# Fitting an antibody Fv to a helix-turn-helix domain

The site on this Bacteroidota helix-turn-helix domain protein posed a mixed chemical problem. Hydrophobic side chains lay among acids and amides, so a binder had to cover greasy surface without stripping polar groups of their hydrogen bonds.

Target: MLFNLIGKSMAKREKVNLNRLRIVLAEKNKTNRWLAEQLGVTEGTVSKWATNTHQPTLETLYQISVLFKIDIHDLIESTLPKK

Starting Fv: VH: QVQLVQSGAEVKKPGSSVKVSCKASGGSIVIYANSWVRQAPGQGLEWMGWIILLLGKTNYAQKFQGRVIITADESSNTAYMELNSLKSEDTAVYYCAKAVLLFPPGVPGYRITGINIWGQGTMVTVSS VL: DIVLTQTPLSLPVSLGDQASISCRSSQSLLGSDGDTYLHWYLQKPGQSPKLLIYKASNRYSGVPDRFSGSGSGTDFTLKISRVEAEDLGVYFCSQTLNPERMTFGAGTKLELK

Computed backbone of the complex, before any changes:
């Protein structure tokens, strides 16, 4: 499969559902705009995080977990089945 | 929407200490660089230091090292600046200020952009 | 410490004039991330400073478009295309390239002739 090796990315990032930011924002009754203001980023940046189009850095997830007083694991999809 | 409210003006004698408080509302102090900047009458701005609770770090400008103590109380959402061994040249308005932390991908560590939130200032007068 | 030198120290203007304020750094303010860590503030009389421009050229939220920042490396300029009465006060540049040793320029007073 060498088709995608033509020397550059020509498409938007593939979505991988890794973060739960949208869910946590809804649970805390906060908007993307509110979070953008708290973190000094654009509303578009937060929207891309919330849709899993882009991912925040681990340090940014740490900031968010402290801001909401939640476990950082609440912001990340589980990779293991619950017992 | 983050607002910073500082404690009131103080008059101090040389050799004493002052502790200024800065209570934040509308956002947690934990995720910011909680900075202190002073301004002597008719003079420019002078950075004193910051505390970053998220990183467990405190840092002071060299001029104030050994005289300034910057602390914060997460439960009251309040930052403090204590300046010891006061001299007449320490007469100034003392501002608390928040600076946003950035964690860009591919950068080892953090960045601070401009200070976007300032307290109202606290006048500290040091006179005999 | 990184030294910031502002010129002029005093800038008398008439309302409607274009104004230009310079800040020169003792070393490059270009970060490893490709951003430039030079910021501009306005302090009106009796008020706290307010952020105008961050990272050399970005207007902060609510700052009118008559303000613009430019420059790279060590030489930076703040321009006001049409000075209004609310623009009077002292302008400071600052750097956060080393976030553990922030410094400010001495200030430029923008005042009426």
């Amino acid at each position: 499969m060498l088709f995608n090796l033509i020397g550059k990315s020509m498409a938007k990032r593939e979505k991988v559902n890794l973060n739960r930011l949208r869910i946590v924002l809804a649970e805390k009754n906060k908007t993307n705009r509110w979070l953008a203001e708290q973190l000094g980023v654009t509303e578009g940046t937060v929207s891309k995080w919330a849709t899993n189009t882009h991912q925040p850095t681990l340090e940014t997830l740490y900031q968010i977990s402290v801001l909401f007083k939640i476990d950082i694991h609440d912001l990340i999809e589980s990779t293991l089945p619950k017992k | 929407q983050v607002q910073l409210v500082q404690s009131g003006a103080e008059v101090k004698k040389p050799g004493s200490s002052v502790k200024v408080s800065c209570k934040a509302s509308g956002g947690s102090i934990v995720i910011y660089a909680n900075s202190w900047v002073r301004q002597a009458p008719g003079q420019g701005l002078e950075w004193m230091g910051w505390i970053i609770l998220l990183l467990g770090k405190t840092n002071y400008a060299q001029k104030f090292q050994g005289r300034v103590i910057i602390t914060a109380d997460e439960s009251s959402n309040t930052a403090y600046m204590e300046l010891n061994s006061l001299k007449s040249e320490d007469t100034a308005v003392y501002y608390c200020a928040k600076a946003v932390l950035l964690f860009p991908p591919g950068v080892p560590g953090y960045r601070i952009t401009g200070i976007n939130i300032w307290g109202q200032g606290t006048m500290v007068t040091v006179s005999s | 410490d990184i030294v910031l030198t502002q010129t002029p120290l005093s800038l008398p203007v008439s309302l409607g004039d274009q104004a230009s304020i310079s800040c020169r750094s003792s070393q490059s303010l270009l970060g490893s991330d490709g951003d430039t860590y030079l910021h501009w503030y306005l302090q009106k009389p009796g008020q706290s400073p307010k952020l105008l421009i961050y990272k050399a050229s970005n207007r902060y939220s609510g700052v009118p478009d008559r303000f613009s920042g430019s420059g790279s490396g060590t030489d930076f300029t703040l321009k006001i295309s049409r000075v209004e009465a609310e623009d009077l006060g002292v302008y400071f540049c600052s750097q956060t390239l080393n976030p553990e040793r922030m410094t400010f320029g001495a200030g430029t007073k923008l005042e009426l002739k």

Every structure and binding outcome here was computed, and none was measured. H: and L: mark the binder's heavy and light chains, and target residues have no prefix. Numbering is sequential along each chain. Each round was compared with the baseline, the best design so far.

## Round 1

H:V100→L/H:P105→D altered CDR-H3 of the starting Fv, which had no reliable pose from which to read contacts. After these substitutions, predicted affinity was lower. The variant also lacked a reliable pose, leaving the loss unexplained.

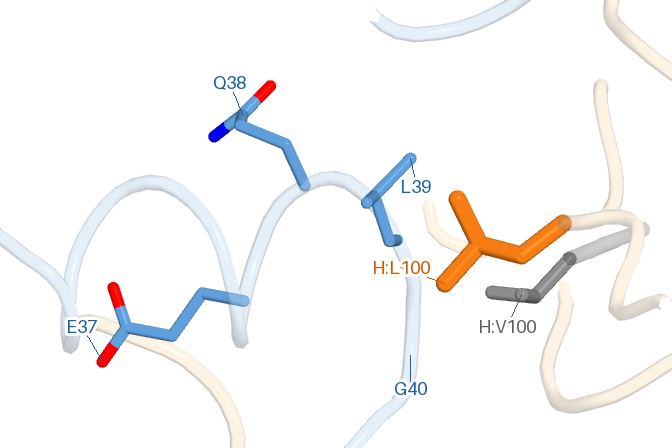
H:V100→L near E37, Q38, L39 and G40, with the old side chain gray, the new one orange and target residues blue. These views use one predicted model apiece and draw its polar contacts as dashes; a bond that most other predictions lack is treated as absent in the text.

## Round 2

H:S28→E/H:L101→Y put an acid in CDR-H1 and an aromatic ring in CDR-H3, at positions with unknown contacts. Introducing them lowered predicted affinity. No dependable arrangement emerged to implicate either.

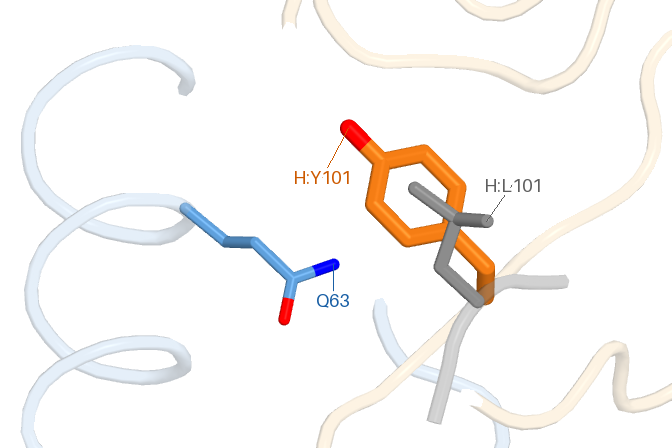
H:L101→Y near Q63.

## Round 3

H:I31→V/H:L102→D shortened a CDR-H1 side chain and added charge to CDR-H3, again without known partners. Computed affinity turned out about the same, and the baseline stayed. H:V31 lay against Q63 and L67 and formed a backbone hydrogen bond to Q63, while H:D102 made no lasting contact.

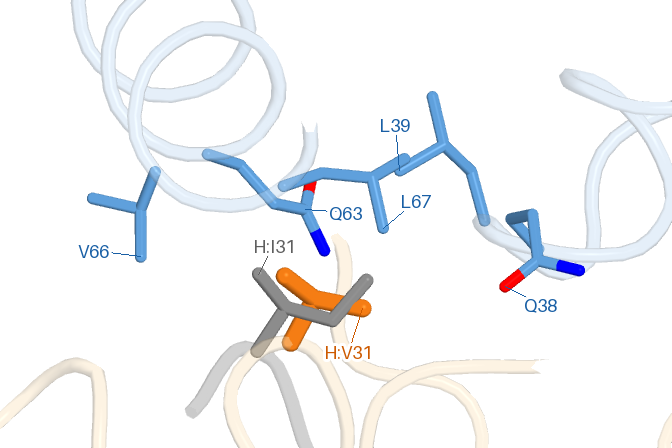
H:I31→V among Q38, L39, Q63, V66 and L67.

## Round 4

H:G26→D replaced a CDR-H1 glycine whose contacts were undefined. Afterward, predicted affinity was essentially the same, and the substitution was dropped. The aspartate only grazed K69.

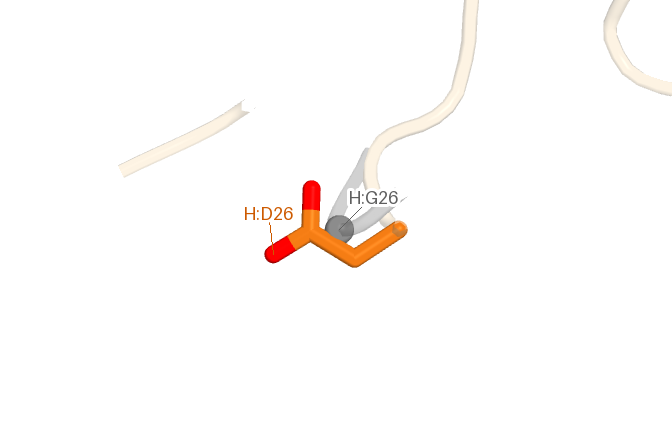
H:G26→D, with the old binder laid onto the new pose and no target residue close enough to draw.

## Round 5

L:Y54→N exchanged a framework tyrosine, with no established partner, for a small amide. Introducing it left modelled affinity roughly level. The pose remained uncertain and the baseline stood.

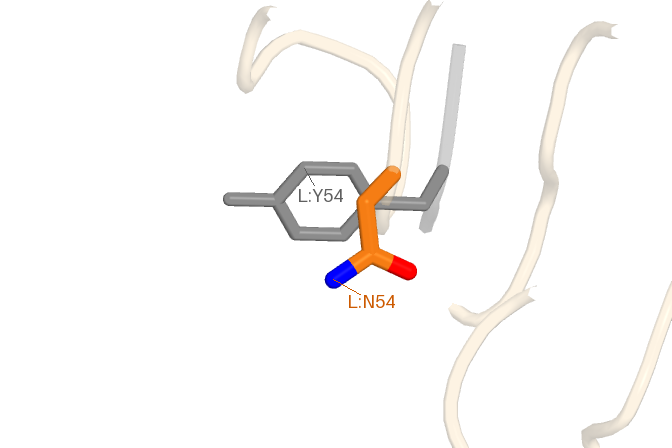
L:Y54→N, with no target residue within drawing range.

## Round 6

H:I31→R/H:F103→L added positive charge to CDR-H1 and removed a ring from CDR-H3, where the original contacts were unresolved. Predicted affinity turned out lower. Without a credible pose, the cause remained open.

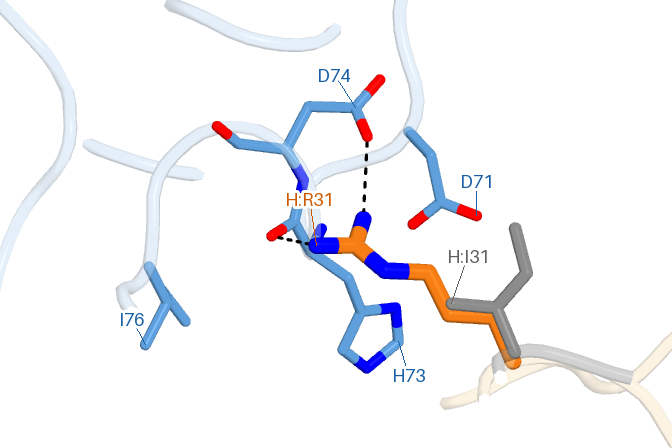
H:I31→R near D71, H73, D74 and I76, with the old binder laid onto the new pose.

## Round 7

H:N34→L/H:L54→F added hydrophobic bulk to CDR-H1 and CDR-H2, at positions without assigned contacts. After the pair, expected affinity was about the same, and neither was kept. H:F54 rested on Y62, whereas H:L34 found no consistent partner.

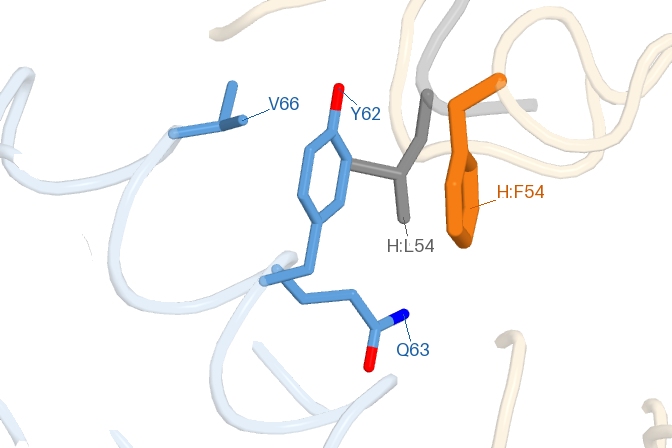
H:L54→F beside Y62, Q63 and V66.

## Round 8

H:I52→L/H:V100→I reshaped aliphatic side chains in CDR-H2 and CDR-H3, neither with known contacts. Introducing them raised predicted affinity, and this variant became the baseline.

H:I100 packed against G40, while H:L52 had no steady contact. Glycine leaves its backbone exposed, so isoleucine's extra carbon may have helped cover it, although an indirect contribution from H:L52 could not be excluded. Size was no guarantee, since leucine at H:100 had been part of round 1's losing pair.

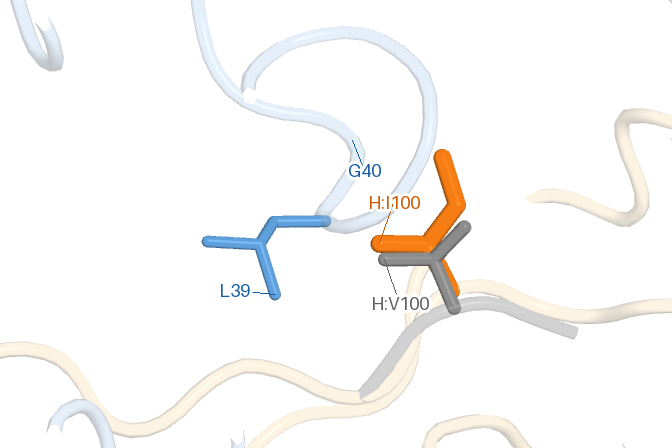
H:V100→I beside L39 and G40.

## Round 9

H:I31→R/H:I100→T replaced two isoleucines with polar residues. H:I31 had touched Q38, Q63, V66 and L67, with a backbone hydrogen bond to Q63, and H:I100 had covered G40. Computed affinity turned out far lower. The pose became unreliable, plausibly because a long cation suited the V66 and L67 patch poorly, or because threonine covered G40 less well.

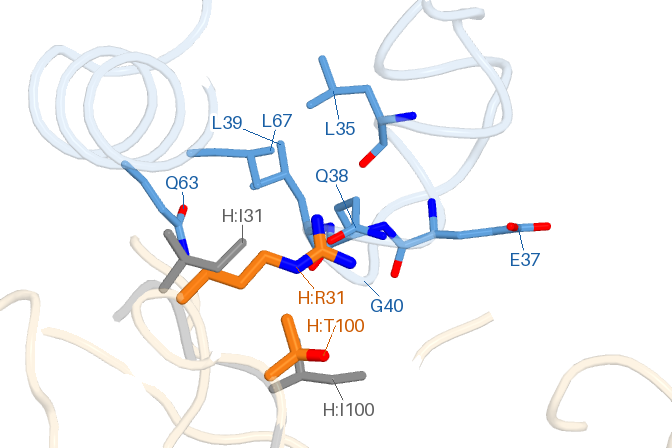
H:I31→R/H:I100→T laid onto the earlier pose, near Q38, G40, Q63 and L67.

## Round 10

In H:S28→K/H:F103→N, the old serine had brushed Q38 and L67. The phenylalanine had lain against E59 and Q63, its backbone hydrogen-bonded to T57. After these substitutions, predicted affinity was much lower. No trustworthy pose remained. Losing the ring's broad packing surface was one possible cause, inseparable from adding the lysine.

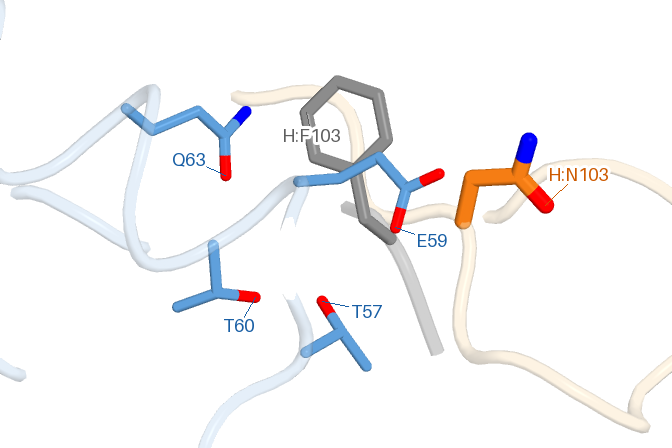
H:F103→N near T57, E59, T60 and Q63.

## Round 11

H:I31→P/H:F103→W changed two residues that packed against Q63. Introducing the pair sharply lowered modelled affinity. The complex lost its defined arrangement. Proline may have distorted CDR-H1, or tryptophan may have been too bulky beside E59.

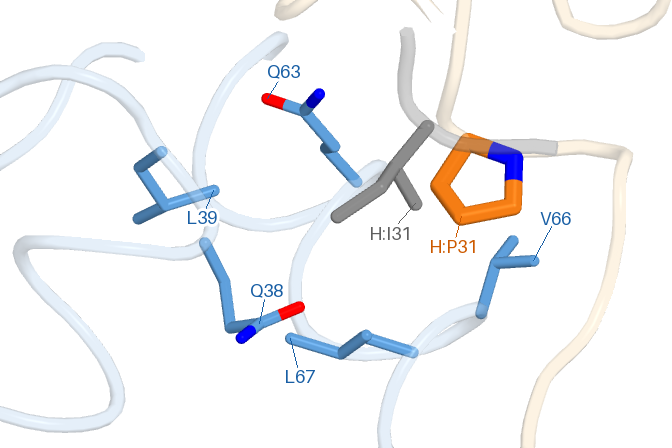
H:I31→P among Q38, L39, Q63, V66 and L67.

## Round 12

H:F103→Y/H:P105→D added a hydroxyl to the ring lying on E59 and Q63 and replaced the proline resting on T57. Predicted affinity turned out far lower. New contacts could not be assigned, but burial of the hydroxyl, repulsion between aspartate and E59, or a looser loop could each have contributed.

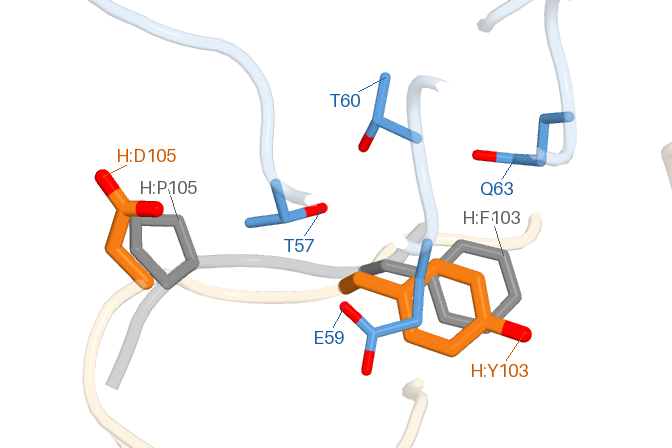
H:F103→Y/H:P105→D near T57, E59, T60 and Q63.

## Round 13

H:G26→D/H:N116→D added two acids. The glycine's backbone had hydrogen-bonded to Q38, while the CDR-H3 asparagine had no stable contact. After these substitutions, predicted affinity was higher, and both entered the baseline.

H:D26 hydrogen-bonded to W34 and Q38 and packed against W34. H:D116 only skimmed E37 and G40, and H:S28 settled onto L67. A carboxylate can accept hydrogen bonds from indole and amide NH groups, which offered a likely explanation. However, the pair was not separated here, and H:G26→D alone had made little difference to the starting Fv.

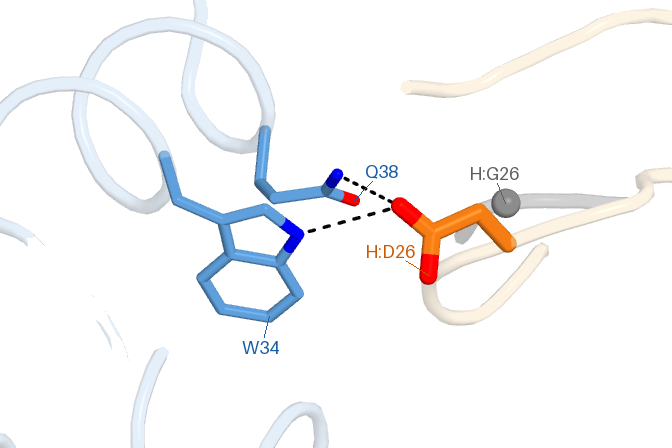
H:G26→D beside W34 and Q38.

## Round 14

L:T36→N changed a CDR-L1 residue with no persistent target contact. Introducing it kept computed affinity about level, so it was not retained. The asparagine likewise failed to engage the target.

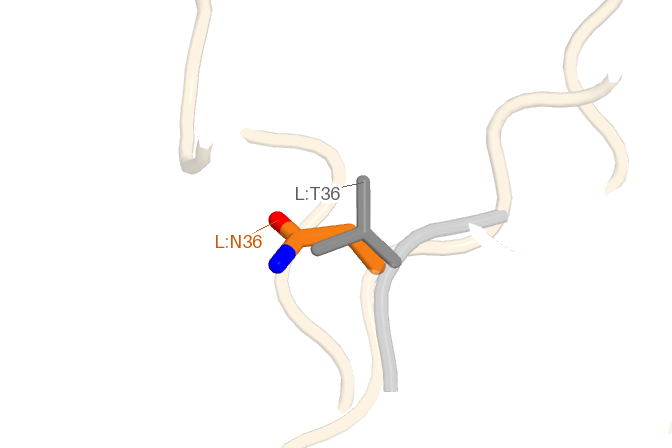
L:T36→N, with no target residue near enough to show.

## Round 15

H:K98→T/H:F103→D replaced a CDR-H3 lysine that hydrogen-bonded to the Q38 backbone, along with the ring against E59 and Q63. Expected affinity turned out much lower. The pose was no longer dependable. Threonine probably lacked the lysine's reach, and aspartate may have traded packing for repulsion from E59.

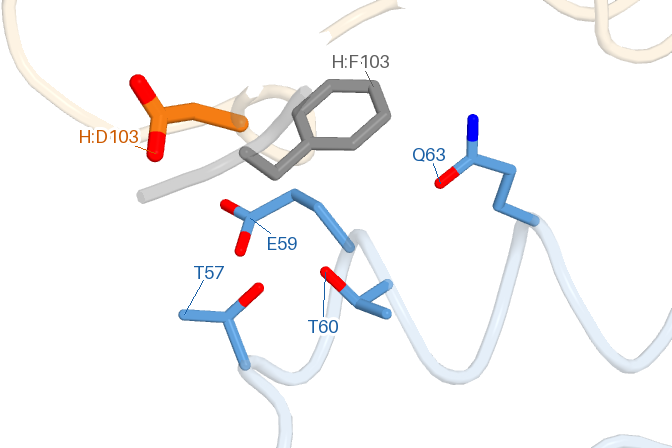
H:F103→D laid onto the earlier pose, near T57, E59, T60 and Q63.

## Round 16

H:I31→T changed only the isoleucine nestled among Q38, Q63, V66 and L67. After this substitution, predicted affinity was far lower. Threonine kept the backbone bond to Q63 and touched Q63, V66 and L67, but lost Q38. Its shorter reach, together with a hydroxyl against hydrophobic surface, probably accounted for the drop.

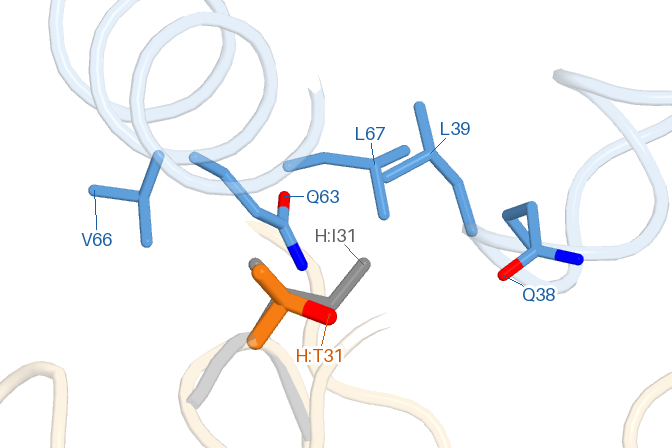
H:I31→T among Q38, L39, Q63, V66 and L67.

## Round 17

L:Y37→E replaced a CDR-L1 tyrosine that had no steady target contact. Introducing it raised predicted affinity, and it joined the baseline. Glutamate had no steady partner either, so the contacts did not explain the gain.

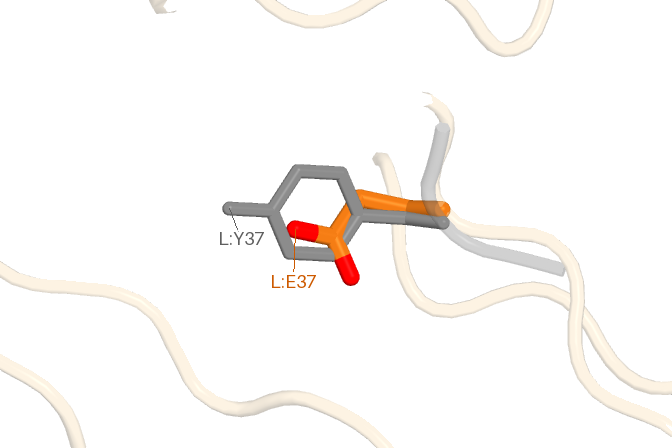
L:Y37→E, with no target residue close enough to draw.

## Round 18

H:I31→V trimmed one carbon from the side chain touching Q38, Q63, V66 and L67. Modelled affinity turned out lower, and isoleucine stayed. Like threonine, valine lost Q38 and kept the other contacts. Its smaller penalty suggested that both reach and hydrophobicity mattered. Round 3 had shown no such cost, but involved a second substitution and a poorly defined starting complex.

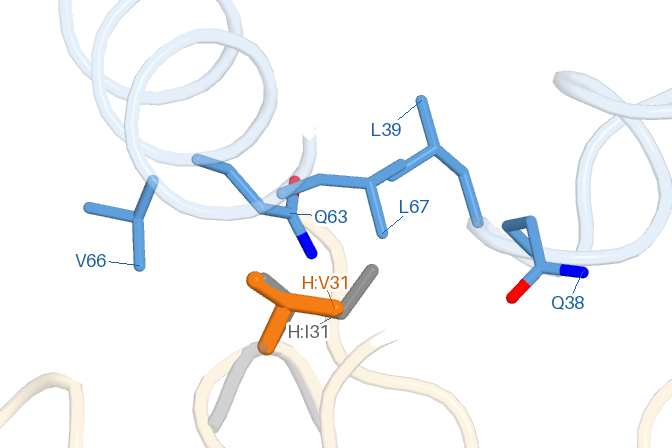
H:I31→V among Q38, L39, Q63, V66 and L67.

## The resulting design

The best design came from round 17 and carried H:G26→D/H:I52→L/H:V100→I/H:N116→D/L:Y37→E. Its predicted binding was far better than that of the starting Fv, with moderate confidence in the interface.

Final Fv: VH: QVQLVQSGAEVKKPGSSVKVSCKASDGSIVIYANSWVRQAPGQGLEWMGWILLLLGKTNYAQKFQGRVIITADESSNTAYMELNSLKSEDTAVYYCAKAILLFPPGVPGYRITGIDIWGQGTMVTVSS VL: DIVLTQTPLSLPVSLGDQASISCRSSQSLLGSDGDTELHWYLQKPGQSPKLLIYKASNRYSGVPDRFSGSGSGTDFTLKISRVEAEDLGVYFCSQTLNPERMTFGAGTKLELK

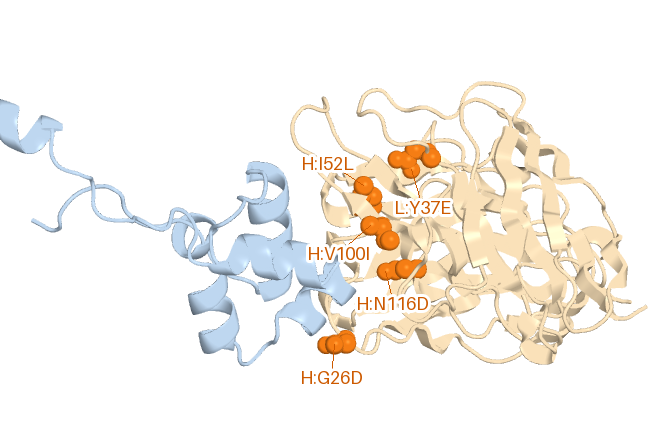
The final complex, with the target pale blue, the binder pale orange and side chains that differ from the start as orange spheres.

## What the predictions favored

The predictions favored an interface carried by the heavy chain. The clearest preference was for isoleucine at H:31, hydrophobic enough for V66 and L67 and long enough to reach Q38. H:S28, H:V30 and H:L54 extended the packing along the helix bearing Y62, V66 and L67.

Around Q38, the favored design offered a hydrogen-bond acceptor at H:D26, a long donor at H:K98 for the E37 and Q38 backbone, and aliphatic cover for G40 at H:I100. The backbones of H:L101 and H:F103 bonded to Q63 and T57 respectively, while H:F103 covered E59 and Q63 and H:P105 rested on T57. Support for these choices came from contacts and paired substitutions, so it was less direct. L:E37 was favored for no visible reason.

The predictions argued against shorter or polar residues at H:31. More tentatively, they disfavored arginine or proline there, aspartate at H:105 and every tested replacement of H:F103, all of which appeared only in losing pairs.